The target was a nucleotidyltransferase domain-containing protein from Lachnospiraceae. Its binding site was a strongly acidic helical surface with a few hydrophobic side chains among the charges, together with a nearby stretch of strand.

Target sequence: MIYMELVDLMMYNGRGERMNIGVDIDEVRDWILDIIEDAGFDSTEFSYVGIRAYGSRVNGTATEDSDLDILVEYEGTAREDDIFNVLHEEKRWMNGVLLDINPIKAECSGTIEEYLHRCDDNWKEQTRRVHRGR

Starting sequence of the 93-residue minibinder: SLTAEQEARFRRRWKRGAKEIERLLAEGKLAGMSEEDRRRMELIVRIHREAGGDPKEQLRRFREEQGEDLSDREMLAKVRQWFRKLGKFLQEQ

Folding the sequences together gives this model.
């Protein structure tokens, strides 16, 4: 039986209000897997590990026009750049939201958690520099 | 031949797409499509209704309509291409 679960992703409109944007992360995962399969990658080249929404729509700085950043982790021999090029061959929209999909491997860009930890550290450093009067 | 996981994804994709196309047709939002593309969208909806959500029956009916000897993977790619074209149409509106 097929089911869909709506993931409550938050965004801020131009008035600072949070709202559910209605993007189903499980549907995004399915779409990514379909794209990769249609491009001819096999399970030795690409084996799905995990997916995570991140960036401005998750950390509360998004506007109505912001992308939805999607991190997809995989294992296999396919180069991150080759997977990236396939995923960005054309713009990918869901429910009016542009998806920015970033593929990563543990031996290259790190696991999802390692990648997100670095993103969080960079955001904290940028905020600290702004507060120091730059 | 397709794995069980591939069949499940295909079933989910078809169901989602067919339901969206039904709504868009009822709202008149596909009127700007070419006749060929609109016919393709209507075929997806018809197969959804007739196949009862069975991916093997969806593929069988789709193969009959294509008039070509397509493998299961070739048929999946073709259906996905039709959904991609729908997505592009909607974004250009």
């Amino acid at each position: 039986m097929i089911y869909m679960e709506l993931v409550d992703l938050m965004m801020y409109n131009g008035r600072g209000e949070r709202m559910n944007i209605g993007v189903d992360i499980d549907e995004v995962r399915d779409w990514i897997l379909d794209i990769i399969e249609d491009a001819g990658f096999d399970s030795t080249e690409f084996s799905y590990v995990g997916i995570r929404a991140y960036g401005s729509r998750v950390n509360g700085t998004a506007t109505e026009d912001s992308d939805l950043d999607i991190l997809v982790e995989y294992e296999g021999t396919a180069r991150e750049d080759d997977i990236f090029n396939v995923l960005h061959e054309e713009k990918r929209w869901m429910n009016g939201v542009l998806l920015d999909i970033n593929p990563i491997k543990a031996e290259c860009s790190g696991t999802i958690e390692e990648y997100l930890h670095r993103c969080d550290d960079n955001w904290k450093e940028q905020t600290r520099r702004v507060h120091r009067g730059r | 031949s397709l794995t069980a996981e591939q069949e499940a994804r295909f079933r989910r994709r078809w169901k989602r797409g067919a339901k969206e196309i039904e709504r868009l047709l009822a709202e008149g939002k596909l009127a700007g499509m070419s006749e060929e593309d609109r016919r393709r969208m209507e075929l997806i909806v018809r197969i959804h209704r007739e196949a009862g959500g069975d991916p093997k029956e969806q593929l069988r009916r789709f193969r009959e309509e294509q008039g070509e000897d397509l493998s299961d993977r070739e048929m999946l790619a073709k259906v996905r291409q039709w959904f991609r074209k729908l997505g592009k149409f909607l974004q250009e509106q």

All structures and changes in binding described here were predicted by computer, and none was measured in the lab.

The starting binder met the target with helices 1 and 4. On helix 1, Gln6 hydrogen-bonded to target Glu37, while Arg9 rested against target Asp30 and Leu33 and formed salt bridges (close pairings of opposite charges) with Asp34 and Glu37. Binder Arg12 paired with target Asp30, Arg13 with Asp34, and Arg16 with Glu27 and Asp30. On helix 4, Arg73 paired with target Glu37, and Arg80 with Asp34, Glu37 and Asp38. Binder Arg84 and Lys88 both reached target Glu90, and Gln91 lay against target Trp93. Each variant was built on the best design so far, called the template.

K15E in the binder was expected to raise affinity for the target. Neither the old lysine nor the new glutamate on helix 1 made a lasting contact with the target, so direct contacts did not explain the gain. One possibility is that a negative charge steadied a helix crowded with positive ones. The variant became the template.

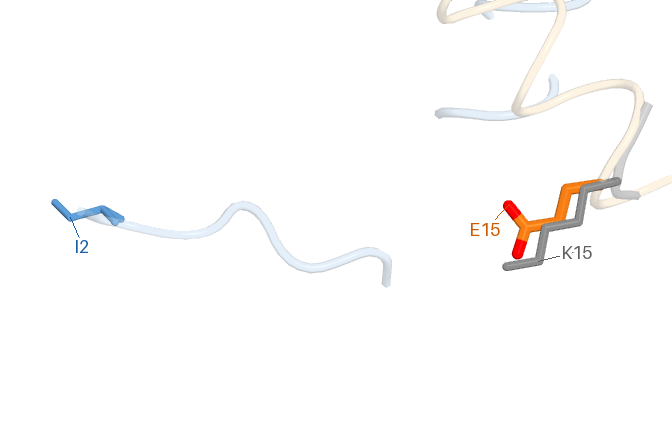
K15E and target Ile2, with the old side chain in gray, the new one in orange and the target in blue. These views use one predicted model apiece and draw its polar contacts as dashes; a bond that most other predictions lack is treated as absent in the text.

Introduced into the binder, R12M gave a predicted affinity that was severely compromised. In the template, Arg12 formed a salt bridge with target Asp30, although it also sat near the like charge of target Arg29. Methionine kept a long side chain but had no charge, and the binder could no longer be placed reliably on the target. The salt bridge apparently mattered more than the repulsion beside it, and Arg12 stayed.

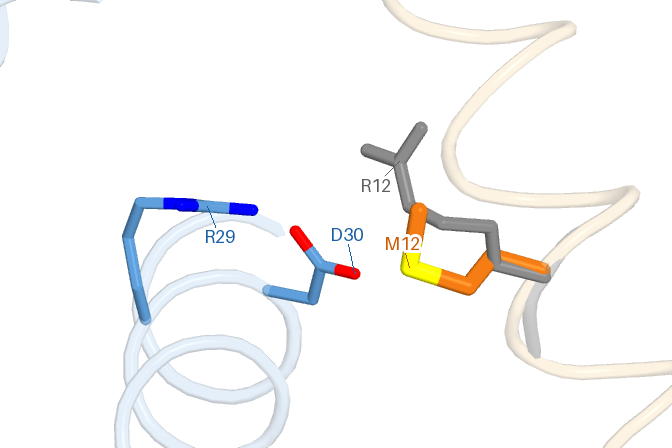
R12M overlaid on the template's pose, with target Arg29 and Asp30.

The H48Y mutant was predicted to bind the target about as well as the template did. This position lay on binder helix 2, and neither histidine nor tyrosine engaged the target steadily. Exchanging one aromatic ring for another away from the interface seemed to matter little, and the swap was not carried forward.

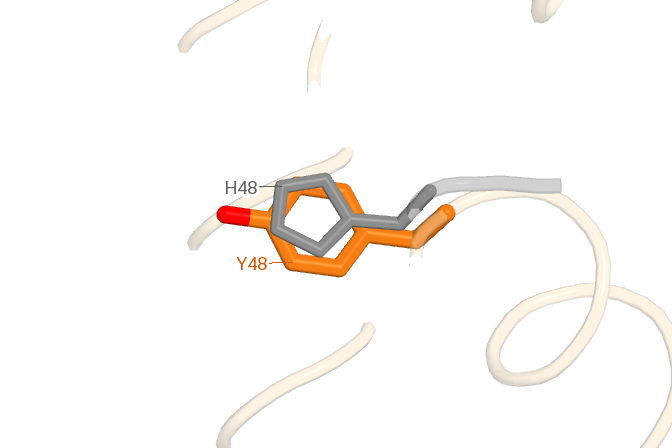
H48Y, with no target residue near enough to be drawn.

Against the target, the R13I+R16H+R73Y variant performed far worse than the template in the predictions. In the template, binder Arg13 now only grazed target Trp31 and Asp34, Arg16 lay against target Glu27 and paired with Asp30, and Arg73 leaned on target Glu37 and hydrogen-bonded to its backbone. The variant had no dependable binding position and was dropped. Losing three arginines probably weakened attraction to the acidic surface, though this variant alone could not apportion the loss.

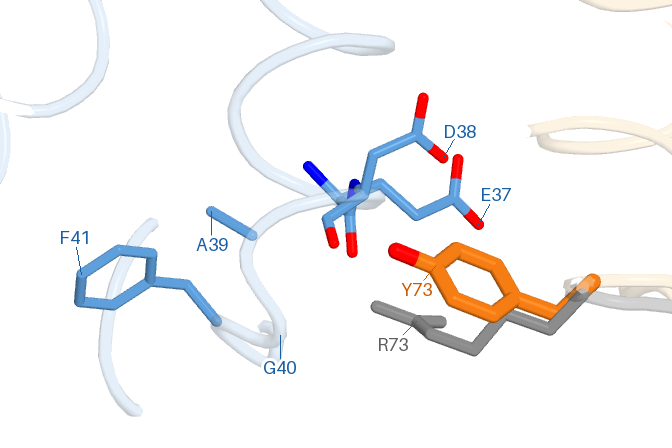
R73Y overlaid on the template's pose, with target Glu37, Asp38 and Phe41.

With R9W installed, the design was predicted to be a far inferior binder. Arg9 had done two jobs, fitting against target Asp30 and Leu33 while pairing with Asp34 and Glu37. Tryptophan offered a broad surface for packing but no charge for the two carboxylates, which may be why no convincing complex emerged. The template was unchanged.

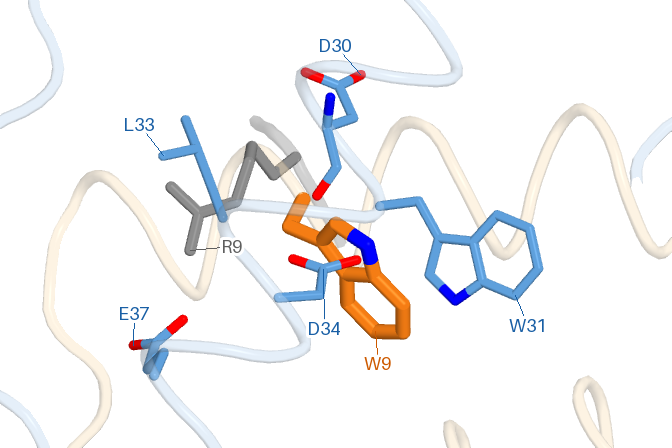
R9W overlaid on the template's pose, with target Asp30, Leu33, Asp34 and Glu37.

E5L+R9Y+R16V in the binder was expected to lower affinity for the target sharply. Binder Glu5 had only brushed target Leu33, so leucine was a chemically plausible neighbor there. The other two swaps, however, removed the salt bridges from Arg9 to target Asp34 and Glu37 and from Arg16 to target Asp30. The binder's placement became uncertain, any effect of the leucine could not be separated out, and all three swaps were discarded.

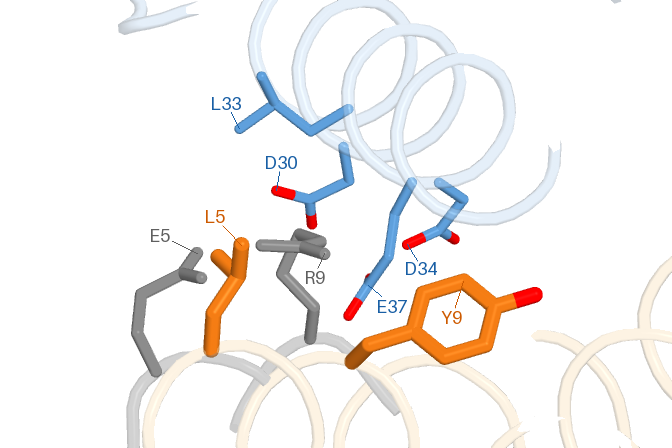
R9Y and E5L overlaid on the template's pose, with target Asp30, Leu33, Asp34 and Glu37.

Introduced alone, R13I gave a computed affinity far below the template's. The binder lost its defined position even though Arg13 had made only glancing contact with target Trp31 and Asp34, so the contacts did not account for the size of the drop. The charge may have attracted the acidic patch from a distance, or isoleucine, which branches close to the backbone, may have suited the helix less well. This swap was thus damaging even without R16H and R73Y, and it was not kept.

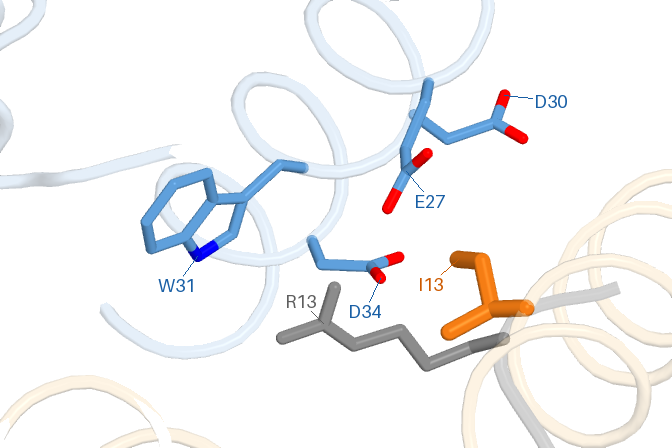
R13I overlaid on the template's pose, with target Glu27, Asp30, Trp31 and Asp34.

The Q6A+R13Y+R73K mutant was predicted to bind the target much less avidly than the template. Binder Gln6 and Arg73 had both touched and hydrogen-bonded to target Glu37. Alanine's side chain could make no such bond, lysine kept the charge with less reach, and tyrosine removed the charge at position 13. Any of these could have contributed to the lack of a settled complex, and the template stood.

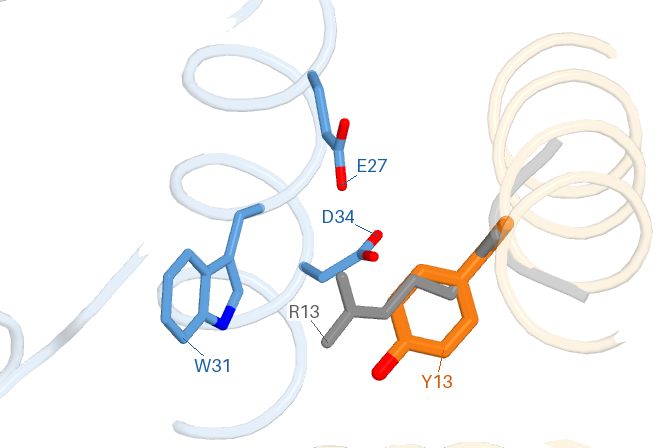
R13Y overlaid on the template's pose, with target Glu27, Trp31 and Asp34.

Modelled against the target, the R13K variant performed better than the template. Lysine skimmed target Trp31 and Asp34 just as arginine had, so no new contact explained its advantage. Set beside the isoleucine result, this suggested that position 13 benefited from a flexible, positively charged side chain even without a steady salt bridge. The template now carried K15E+R13K.

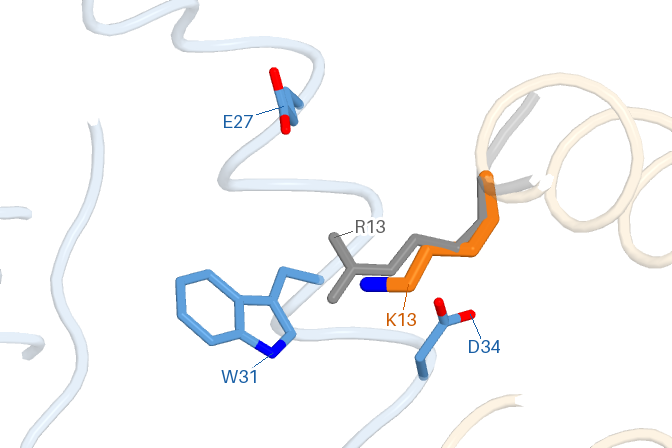
R13K with target Glu27, Trp31 and Asp34.

With R80S installed, the design was expected to prove a much poorer binder. From helix 4, Arg80 had pressed against target Asp34 and Asp38 and formed salt bridges with both, as well as with Glu37. Serine was neutral and presumably far too short to span this cluster of carboxylates. No trustworthy binding arrangement remained, and Arg80 was retained.

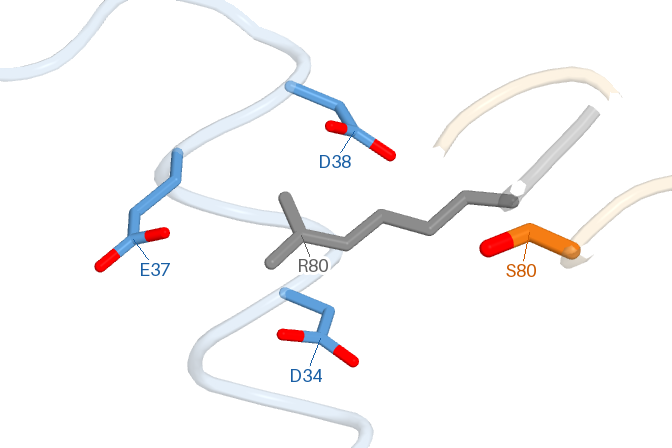
R80S with target Asp34, Glu37 and Asp38.

K78R in the binder was expected to leave affinity for the target essentially intact. Although position 78 shared helix 4 with Arg80, residues two apart on a helix point in nearly opposite directions, and neither lysine nor arginine here held a contact with the target. The swap also preserved the charge. It was not adopted at this step.

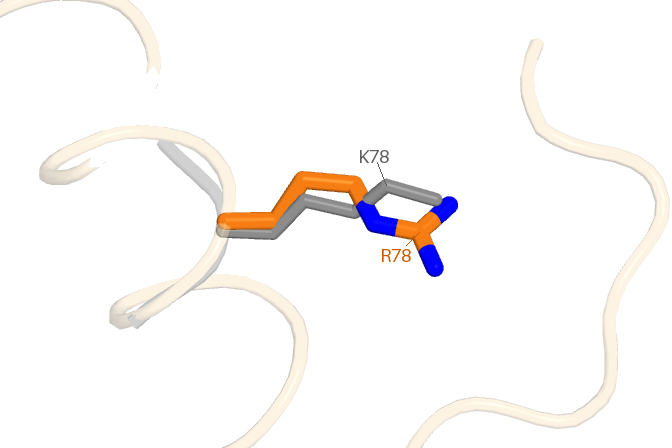
K78R, with no target residue close enough to be shown.

Introduced into the binder, R9H gave a predicted affinity that was greatly reduced. In this template, Arg9 lay against target Asp30, Leu33 and Asp34 and paired with Asp34 and Glu37. Histidine is shorter and mostly uncharged near neutral pH, and with it the binder had no clear seat on the target. Like the tryptophan result, this pointed to a need for reach and positive charge, and the swap was rejected.

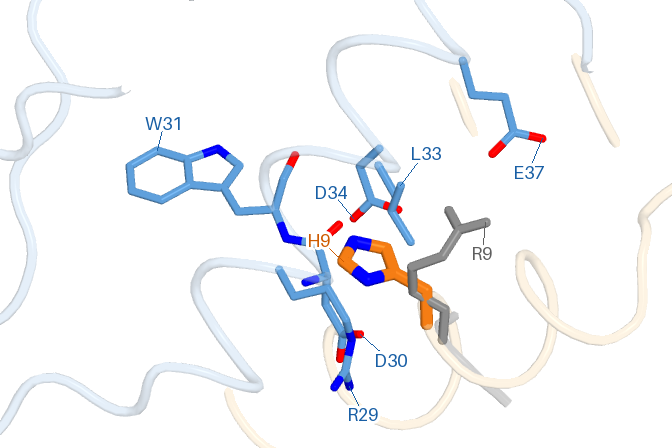
R9H overlaid on the template's pose, with target Asp30, Leu33, Asp34 and Glu37.

The R9Y+R12E+R80M mutant was computed to bind far less avidly than the template. Between them, the three arginines had supplied salt bridges to target Asp30, Asp34, Glu37 and Asp38. Glutamate at binder position 12 might have suited target Arg29, but it would also have faced the negative Asp30. The complex was poorly defined, as it had been after single swaps at each of these positions, and the variant was set aside.

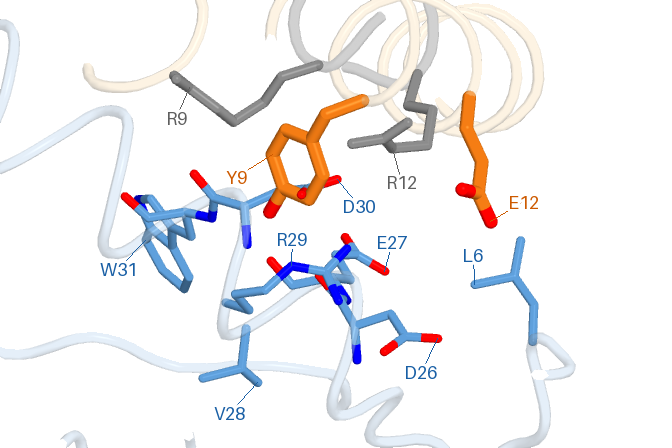
R9Y and R12E overlaid on the template's pose, with target Glu27, Arg29, Asp30 and Trp31.

Against the target, the R12A variant was predicted to perform far worse than the template. Alanine removed both the salt bridge to target Asp30 and the like-charge encounter with Arg29, and the binder again lacked a reliable position. Because alanine is small and favors helices, crowding or a disrupted helix was a less likely cause than the missing salt bridge. The template kept its arginine.

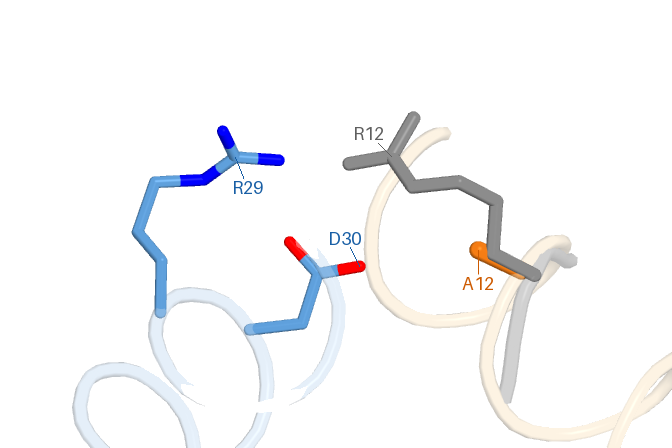
R12A overlaid on the template's pose, with target Arg29 and Asp30.

With Q6R+R80Y+Q91W installed, the design was predicted to be a markedly inferior binder. Binder Gln6 had hydrogen-bonded to target Glu37, Arg80 had paired with target Asp34, Glu37 and Asp38, and Gln91 had rested on target Trp93. A new positive charge and two aromatic side chains yielded no credible complex. Given R80S, losing Arg80 was a likely cause, but the other two swaps were never tested alone. None was kept.

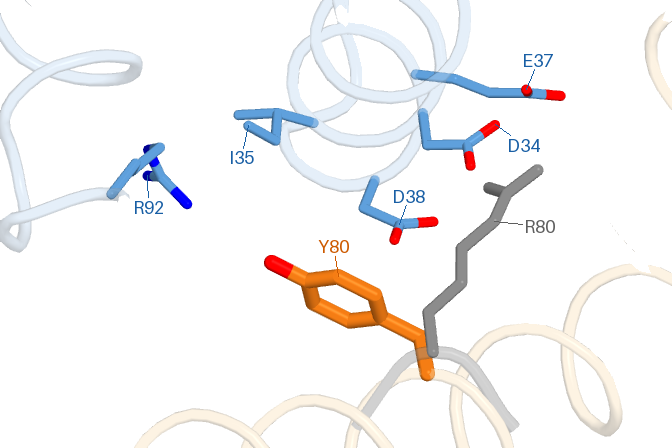
R80Y overlaid on the template's pose, with target Asp34, Ile35, Glu37 and Asp38.

R12Q in the binder was expected to lower affinity for the target steeply. Glutamine could donate hydrogen bonds but could not replace the charge pairing with target Asp30, and the binder's position was again unresolved. Hydrophobic, small and polar replacements had now all fared badly, suggesting that the charge they lacked was what mattered. Arg12 remained in the template.

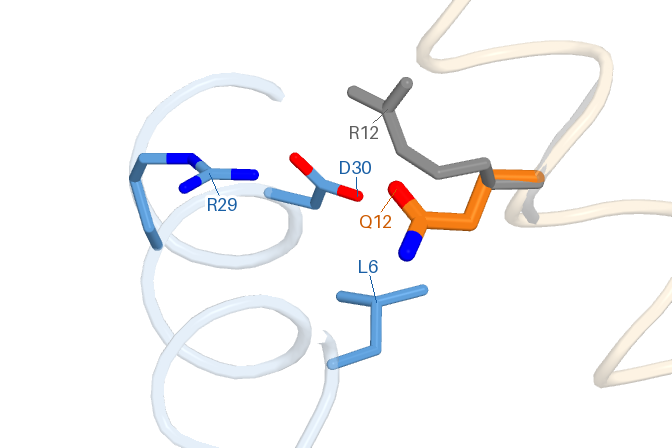
R12Q overlaid on the template's pose, with target Leu6, Arg29 and Asp30.

Introduced into the binder, W14M+K78R+G87D gave a predicted affinity that was improved. Positions 14 and 78 had no lasting target contact before or after. Gly87 on helix 4 had none either, but Asp87 formed a salt bridge with Arg92 on the target's strand. The binder also shifted, so that its Arg73 settled against target Glu37 and its Arg84 paired with target Asp38. In exchange, binder Arg9 and Arg80 lost their packing against target Asp34 and Asp38, respectively, and Lys88 lost its salt bridge to target Glu90. The new charge pair offered a plausible explanation, and K78R alone had made little difference, but neither G87D nor W14M was tested separately. All three swaps were kept.

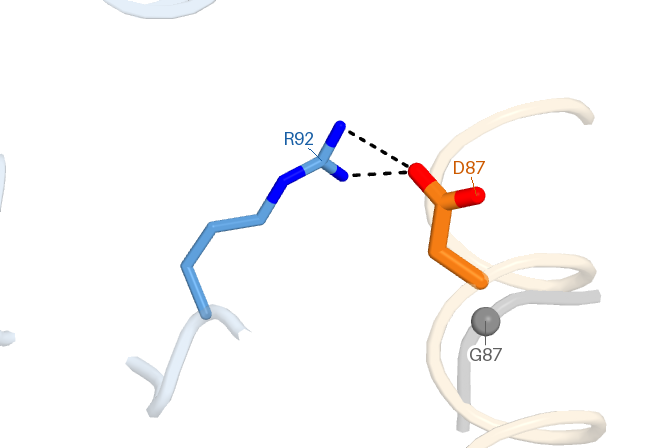
G87D with target Arg92.

This last variant was the best design overall, carrying R13K+W14M+K15E+K78R+G87D. It was predicted to bind far better than the starting design, and its interface was modelled with confidence.

Final sequence: SLTAEQEARFRRKMERGAKEIERLLAEGKLAGMSEEDRRRMELIVRIHREAGGDPKEQLRRFREEQGEDLSDREMLARVRQWFRKLDKFLQEQ

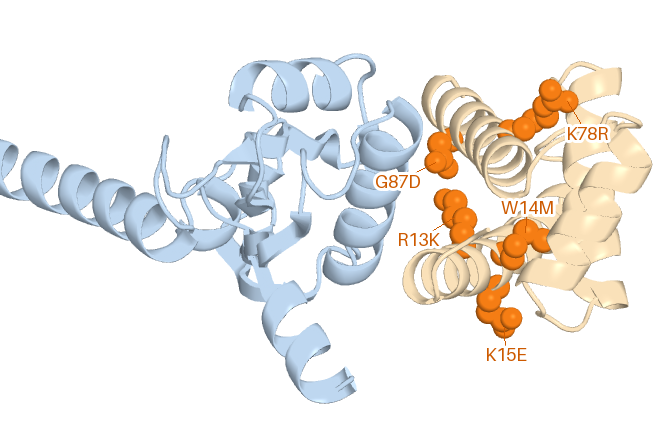
The final complex, with the target in pale blue, the binder in pale orange and the side chains that differ from the start as orange spheres.

For this target, the predictions favored long, positively charged side chains facing the acidic helical surface. The clearest cases were binder Arg9 against target Asp34 and Glu37, Arg12 against Asp30, and Arg80 against Asp34, Glu37 and Asp38. Binder position 13 also favored a positive charge, with lysine ahead of arginine. Around this core, binder Gln6 and Arg73 held target Glu37, Arg16 met Glu27 and Asp30, Arg84 paired with Asp38, and Gln91 rested on Trp93, although none of these was probed by a single swap.

The predictions also accommodated added negative charge in particular places: at binder position 15, outside the contacts, and, as part of a combined change, at position 87 opposite target Arg92. Conservative swaps away from the interface made little difference alone. The change to avoid was removing the positive charge at binder position 9, 12, 13 or 80, since every variant that did so was predicted to bind far more weakly.